Side-chain choices for a minibinder against a DUF7673 protein

The site on this DUF7673 family protein from Pseudomonadota mixes exposed hydrophobic side chains with charges, histidines and open backbone groups. A binder has to cover the greasy parts while giving the polar ones partners in place of water. Every structure and effect described here was computed, and none was measured.

Target sequence: MFNNDELMEVKMLFKAPMPPQQSELDALTRLVNIALHPSGQSQIVASFLLAWWNAAEHGGFDMTDLWGVDKRIADDMLSVFGLIARFHHYPDTVNPSLHESFIKIVALWKTEVTSI

Starting 94-residue binder: DEENIELLKELIDTLEEASEYVKEEVETRIEKVERKFNAKMRKGEATDEDEEEFEEQIAELKRQMAIMIAIIEILIEKLREEIEEEEEELEKEQ

In silico complex, binder last:
């Protein structure tokens, strides 16, 4: 027989994280668009996104690179970092339409170029 | 009574949702372990020890999931039996 204390214990043990919020999804989309269009700050944004997607393949993210991006970009990165910390899924699971975008980001930033 | 039946049904719904969350969490953790090992394989850095550790990590995650799912299933079964008992008591009172 379960009582209210036992019900609360079950709910606490199995509590799912808060789902992605629209503001976080919008921040992610903005960051992906920045990473897809090479510019002065796009390399930092790509590094952040690829560290989430597959750091073992593409390297980690240097936290001090936050000093090298506009405040709007840093705020979006902070929003997405909060999502990563609580919602344990990769970005192309969070938004499946981004899978092809992440493949393109790798091609733009992480493909080796043989010196001539 | 009727309130007890509704509470038990709510708990079953909670446990069913928890079962799905457990599966998703374990699947993501398995994927992380796979991505780390696959990176070593692609770079030519994977040792026999790395492969053994990888297999052990996957097996432990699957074992943990199986235990948690089994506990959840047992709890759901007990709650369904309790609901049947409460429904029989209500029929006797009517």
């Amino acid at each position: 027989m379960f009582n209210n204390d036992e019900l609360m214990e079950v709910k606490m043990l199995f509590k799912a994280p808060m789902p992605p919020q629209q503001s976080e999804l919008d921040a992610l989309t903005r960051l992906v668009n920045i990473a897809l269009h090479p510019s002065g700050q796009s390399q930092i944004v790509a590094s952040f996104l690829l560290a989430w997607w597959n750091a073992a393949e593409h390297g980690g993210f240097d936290m001090t690179d936050l000093w090298g991006v506009d405040k709007r970009i840093a705020d979006d990165m902070l929003s997405v970092f909060g999502l990563i910390a609580r919602f344990h899924h990769y970005p192309d699971t969070v938004n499946p339409s981004l899978h092809e975008s992440f493949i393109k980001i790798v091609a733009l930033w992480k493909t080796e170029v043989t010196s001539i | 009574d009727e309130e007890n039946i509704e509470l038990l049904k709510e708990l079953i719904d909670t446990l069913e949702e928890a079962s799905e969350y457990v599966k998703e969490e374990v699947e993501t953790r398995i994927e992380k372990v796979e991505r780390k090992f696959n990176a070593k394989m692609r770079k030519g850095e994977a040792t026999d020890e790395d492969e053994e550790e990888f297999e052990e990590q996957i097996a432990e995650l699957k074992r943990q999931m199986a235990i948690m799912i089994a506990i959840i299933e047992i709890l759901i079964e007990k709650l369904r039996e309790e609901i049947e008992e409460e429904e029989e008591e209500l029929e006797k009172e009517q």

The binder's first helix ran from target Leu7, Lys11 and Phe14, past His88 and Tyr90, to Trp53 and Glu57. Its second helix met target Met1, Phe2 and Phe14. Each trial was compared with the working design, the best so far, and replacements were carried forward only where stated.

Trial 1, I72S/L79S, left predicted affinity about the same. Binder Ile72 had rested on target Phe14, and binder Leu79 on target Phe2. The small polar serines gave up nearly all of that packing, which suggests that these second-helix contacts contributed little.

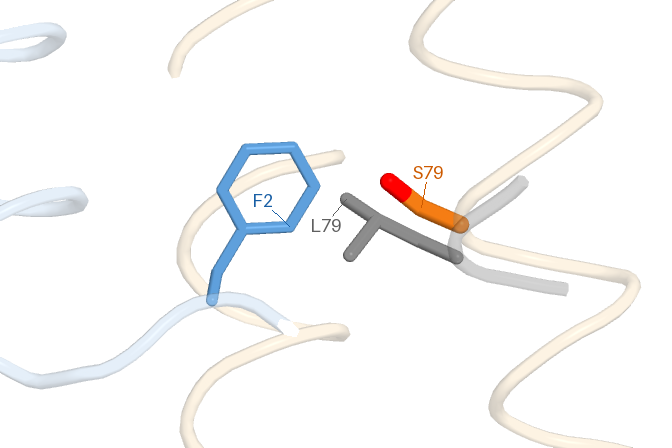
L79S is shown beside target Phe2, with the old side chain gray, the new one orange and the target in blue. Only one of the repeated predictions is pictured each time, with dashes for its possible hydrogen bonds; only those that persist from model to model count as bonds in the text.

In trial 2, E31D/R42K was computed to be neutral. Both replacements preserved charge and partners: binder Asp31 still lay against target Tyr90, and binder Lys42 kept the salt bridge to target Glu57.

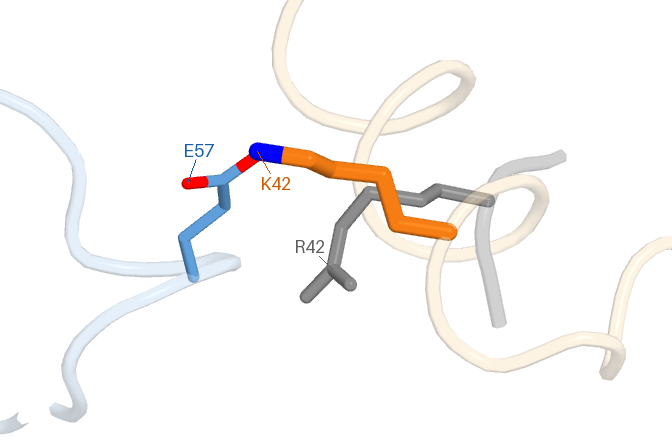
R42K is shown with target Glu57.

With N4F/Y21W in trial 3, predicted affinity increased. Binder Asn4 had lacked a steady partner, whereas phenylalanine packed against target Leu7. The larger ring of binder Trp21 covered target Ala16 as well as Pro17, which tyrosine had already reached. Either replacement could have helped by burying more nonpolar surface, and both entered the working design.

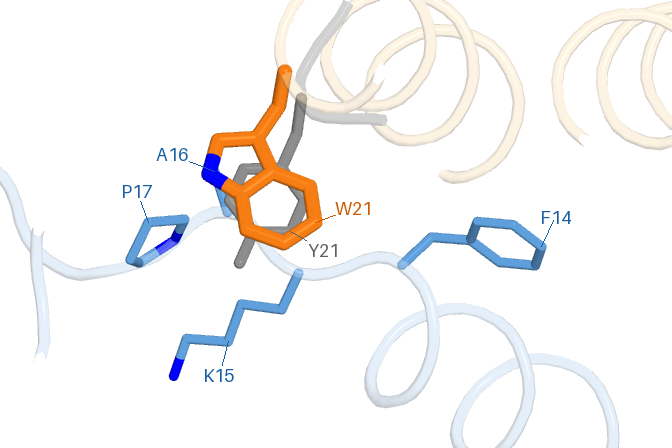
Y21W is shown with target Phe14, Lys15, Ala16 and Pro17.

Trial 4, L11E/E82I, was computed to be unfavorable. Binder Leu11 had nestled against target Val10 and Lys11, but glutamate found no lasting contact. The binder shifted, losing packing on target Leu7 and the salt bridge to Lys11. Binder position 82 only grazed target Met1 either way, so a charge in the hydrophobic patch was the likelier cause.

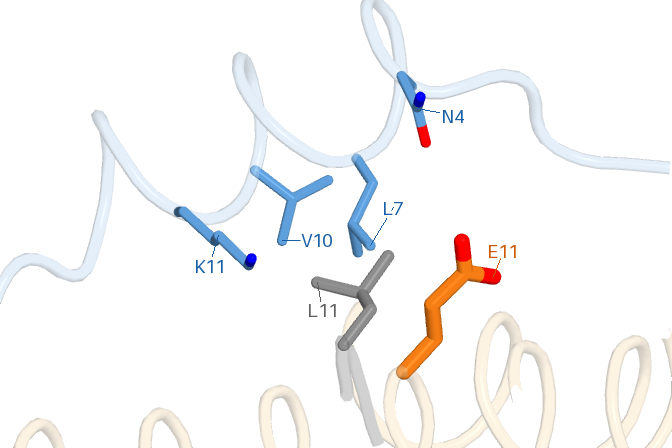
L11E is shown with target Asn4, Leu7, Val10 and Lys11.

E31I/R35A, in trial 5, decreased predicted affinity sharply. Binder Arg35 had hydrogen-bonded to the backbone of target Trp53 and lain along Asn54 and Tyr90, a ring that binder Glu31 also touched. The variant could not be placed reliably. Alanine offers neither arginine's reach nor its donor groups, though the isoleucine may have shared the blame.

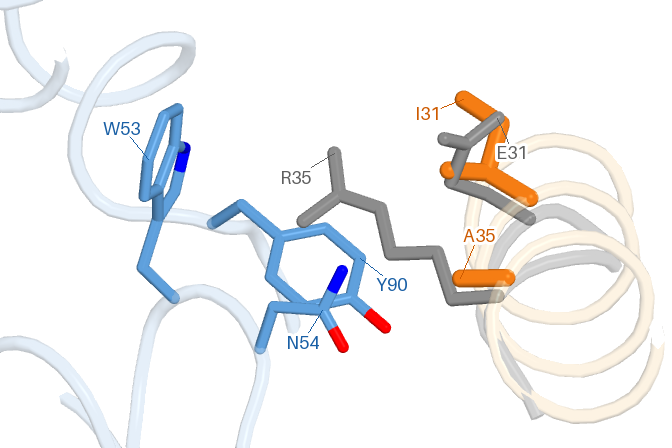
E31I/R35A is laid onto the earlier design's pose beside target Trp53, Asn54 and Tyr90.

Trial 6, K36A/I72L/L79A, made no appreciable difference to predicted affinity. Binder Leu72 took over the contact with target Phe14, and binder position 36 stayed peripheral. Alanine at 79 largely let go of target Phe2, but binder Leu11, Leu75 and Glu82 gained contacts there, perhaps compensating.

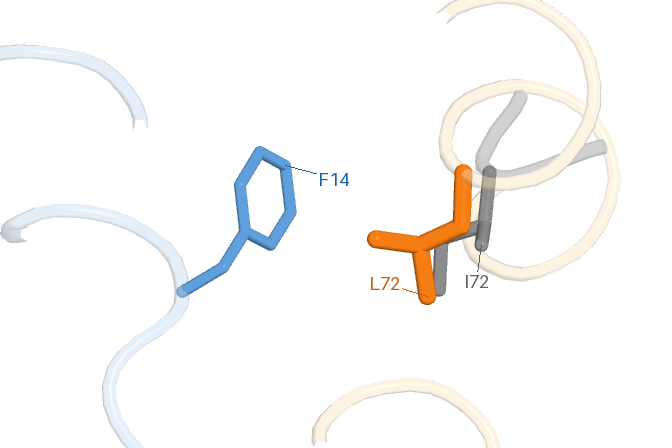
I72L is shown with target Phe14.

In trial 7, L7R/E25H was computed to be unfavorable. Binder Arg7 gained a hydrogen bond to target Asn4, but binder His25 merely leaned on target His88, without glutamate's hydrogen bond. The salt bridge from binder Glu10 to target Lys11 also disappeared. These losses plausibly outweighed the new bond.

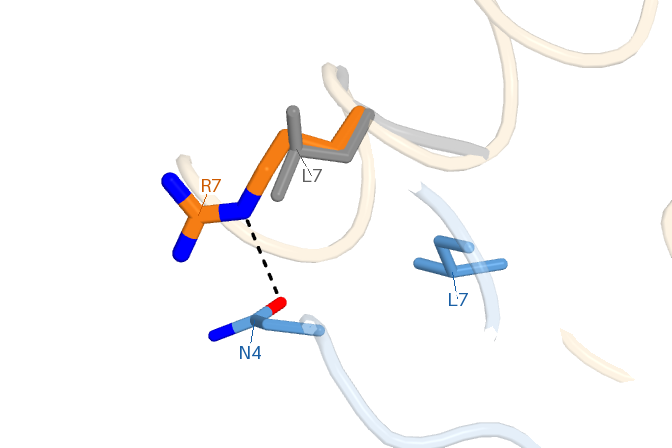
L7R is shown with target Asn4 and Leu7.

Trial 8, E10D/E82Q, was computed to be favorable. The shorter binder Asp10 kept the salt bridge to target Lys11. Where binder Glu82 had only brushed target Met1, glutamine packed against Met1 and Phe2 and hydrogen-bonded to the Phe2 backbone. That closer fit may explain the gain, although neither replacement was tested alone. Both were kept.

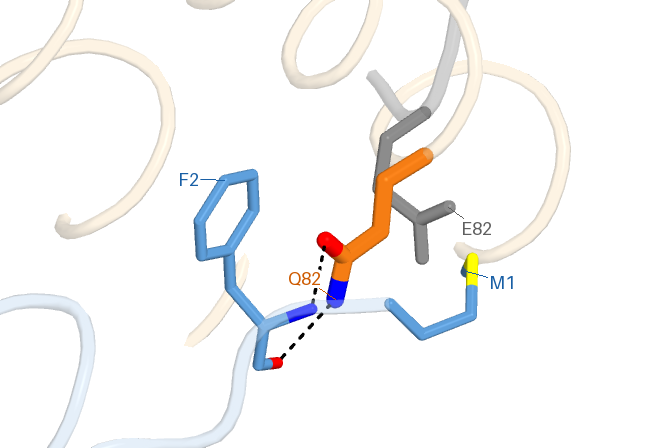
E82Q is shown with target Met1 and Phe2.

With E24H/R42H in trial 9, predicted affinity decreased. Binder His24 added packing on target His89, while binder His42 traded the salt bridge to target Glu57 for a hydrogen bond and packing. Binder Lys43 also lost its bond to the target Ala56 backbone. Since lysine had been tolerated at 42 and histidine is mostly uncharged, positive charge probably mattered there.

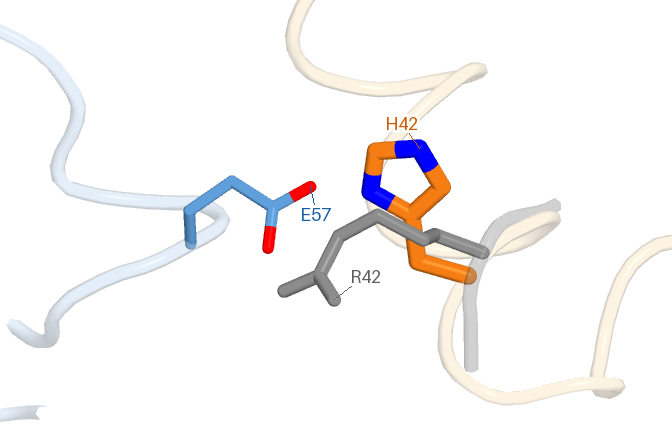
R42H is shown with target Glu57.

Trial 10, A18W/R35M/Q82Y, was computed to be strongly unfavorable, and no dependable model of the complex emerged. Methionine could not supply binder Arg35's hydrogen bond to target Trp53. Tryptophan may also have crowded target Phe14, where binder Ala18 had fitted, and tyrosine may have disturbed the contacts with target Met1 and Phe2.

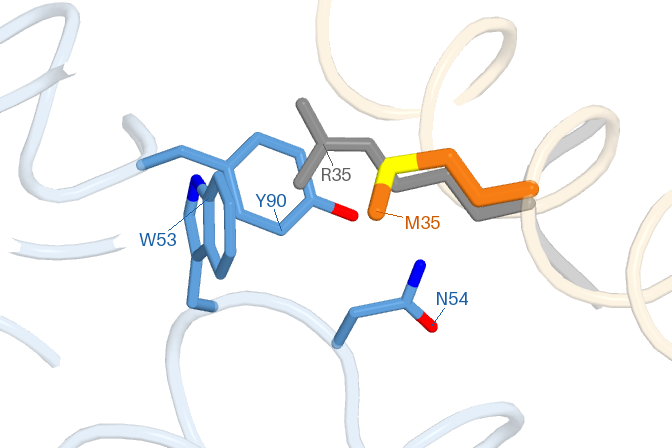
R35M is laid onto the earlier design's pose beside target Trp53, Asn54 and Tyr90.

T28Q/R35K, in trial 11, increased predicted affinity. Binder Thr28 had hydrogen-bonded to target His89 and the His88 backbone, and the longer glutamine bonded instead to target Thr93 and the Tyr90 backbone. Binder Lys35 retained arginine's contacts, including the bond to target Trp53, suggesting that either long cationic donor suited that spot. The pair joined the working design.

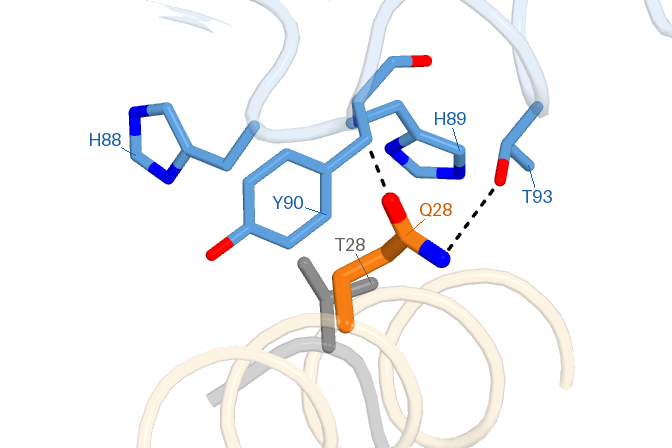
T28Q is shown with target His88, His89, Tyr90 and Thr93.

Trial 12, Q64D/I71T, was computed to be neutral. Binder position 64 had no steady target contact before or after, and threonine at 71 gave up only a glancing touch on target Phe14.

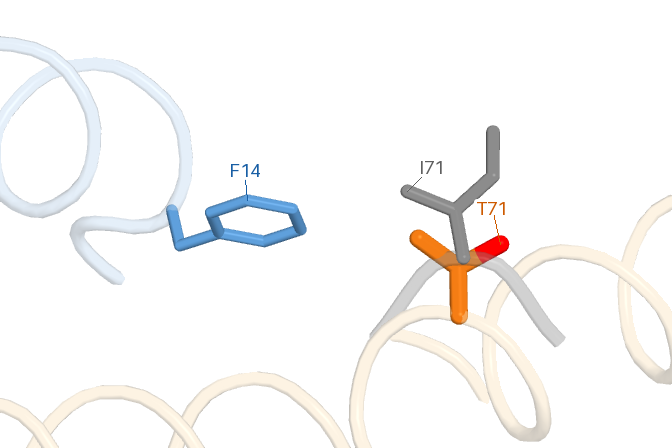
I71T is shown with target Phe14.

In trial 13, L15F/A39L decreased predicted affinity. Binder Phe15 reached target Val10 in addition to Phe14, but binder Leu11 lost its contact with target Leu7. Binder Leu39 touched only target Ala56, where alanine had also met Glu57. Extra bulk at either position may have kept the helix from seating evenly.

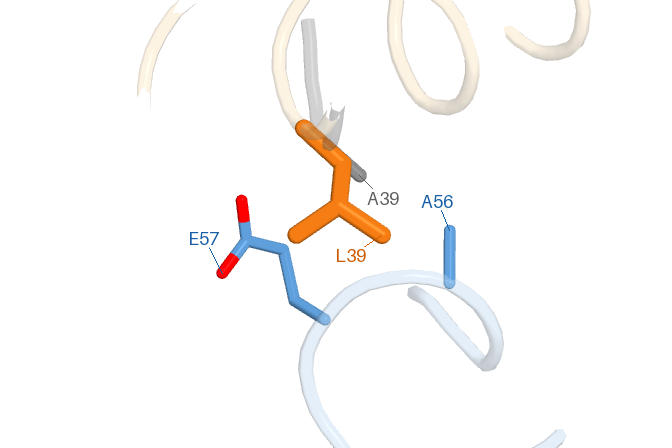
A39L is shown with target Ala56 and Glu57.

With N38H/K78F in trial 14, predicted affinity was essentially unchanged. The two binder positions remained at the fringe, near target Glu57 and Phe2 respectively. Binder Gln82 lost its hydrogen bond to target Phe2 at no evident cost, a caution against crediting that bond alone for trial 8.

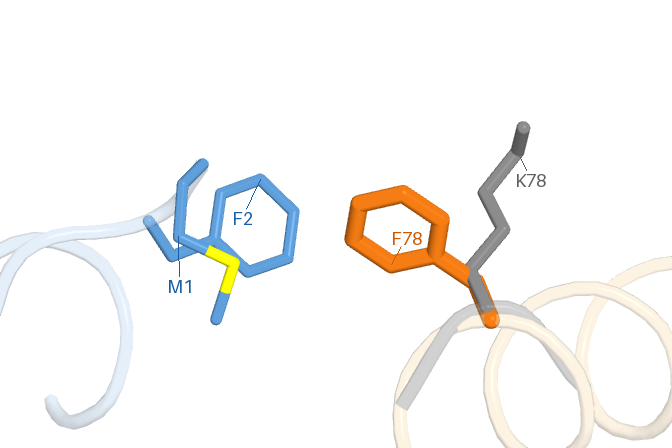
K78F is shown with target Met1 and Phe2.

Trial 15, L8R/D10L, was computed to be unfavorable. Binder Arg8 stayed against target Leu7 and added a hydrogen bond to the Phe2 backbone. However, leucine at 10 abolished the salt bridge to target Lys11, and binder Phe4 came away from target Asn3, Asn4 and Leu7. Either loss could account for the decline.

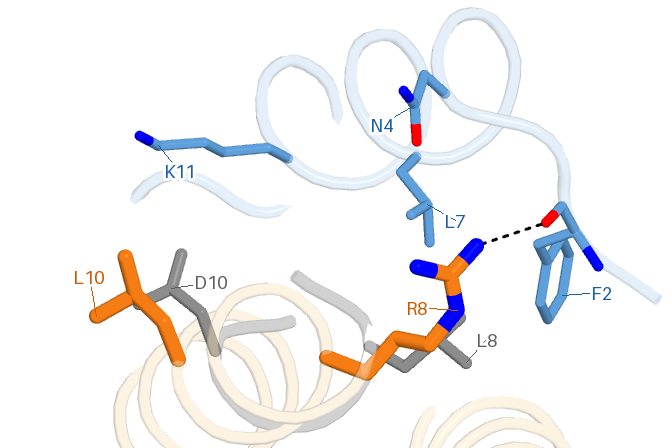
L8R/D10L is shown with target Phe2, Asn4, Leu7 and Lys11.

E25D/Q28T, in trial 16, left predicted affinity about level. Binder Asp25 kept the hydrogen bond to target His88, and threonine at 28 recovered its earlier bonds to target His88 and His89. Both polar arrangements therefore seemed workable, leaving glutamine's share of the gain in trial 11 uncertain.

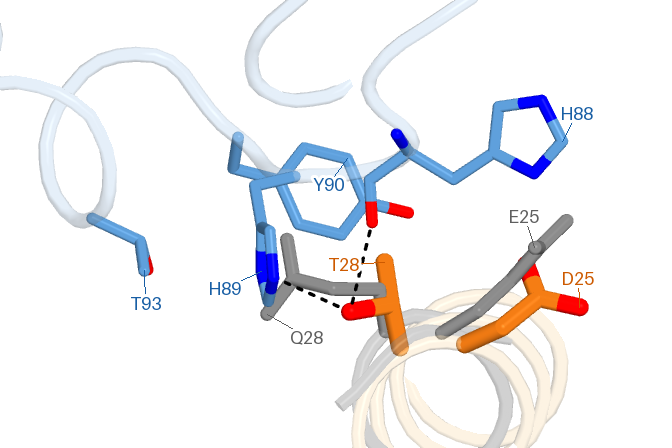
E25D/Q28T is shown with target His88, His89, Tyr90 and Thr93.

In trial 17, Q28L/E31M decreased predicted affinity. Both new side chains packed against target Tyr90 and Thr93, and methionine removed a like-charge approach to target Asp92. Leucine, however, could not make glutamine's hydrogen bonds, so nonpolar cover was apparently a poor substitute on this polar patch.

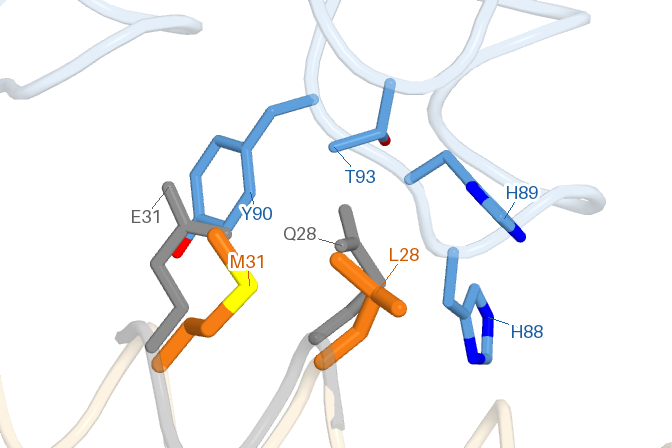
Q28L/E31M is shown with target His88, His89, Tyr90 and Thr93.

Trial 18, L11V/E25D/R63Q, was computed to be favorable. The smaller binder Val11 held on to target Leu7 and Val10 but released Lys11, which binder Thr14 now touched, while binder Leu7 settled against target Asn4 and Leu7. Binder Asp25 still bonded to target His88, and binder position 63 had no steady contact. Repacking around the valine may have helped, though its effect was not isolated. All three replacements were kept.

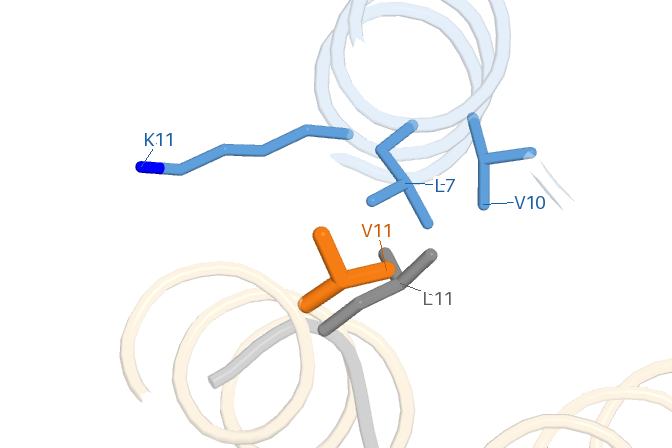
L11V is shown with target Leu7, Val10 and Lys11.

That variant was the best overall, with a confidently modelled interface and a far more favorable prediction than the starting binder. It carried N4F/E10D/L11V/Y21W/E25D/T28Q/R35K/R63Q/E82Q.

Final sequence: DEEFIELLKDVIDTLEEASEWVKEDVEQRIEKVEKKFNAKMRKGEATDEDEEEFEEQIAELKQQMAIMIAIIEILIEKLREQIEEEEEELEKEQ

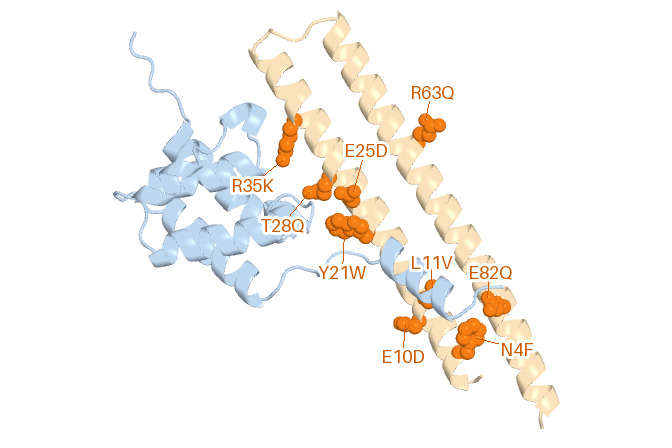
The final complex is shown with the target pale blue, the binder pale orange and the side chains that differ from the start as orange spheres.

The predictions favored an interface carried mainly by the binder's first helix, although replacements always came in groups and each preference is an inference. Hydrophobic side chains suited binder positions 4, 8 and 11, around target Leu7, as did a broad aromatic ring at 21, over target Ala16 and Pro17. The favored polar pairings were an acid at binder position 10 for target Lys11, an acid at 25 for target His88, a hydrogen-bonding side chain at 28, and a cation at 42 for target Glu57. Lysine or arginine at 35, reaching the target Trp53 backbone, appeared especially valuable, since both of the steepest predicted declines involved its loss. On the second helix, glutamine suited position 82, while 72 and 79 tolerated smaller residues. The predictions argued against an acid at binder position 11, added bulk at 15, 18 or 39, and nonpolar replacements at 10, 28 or 35.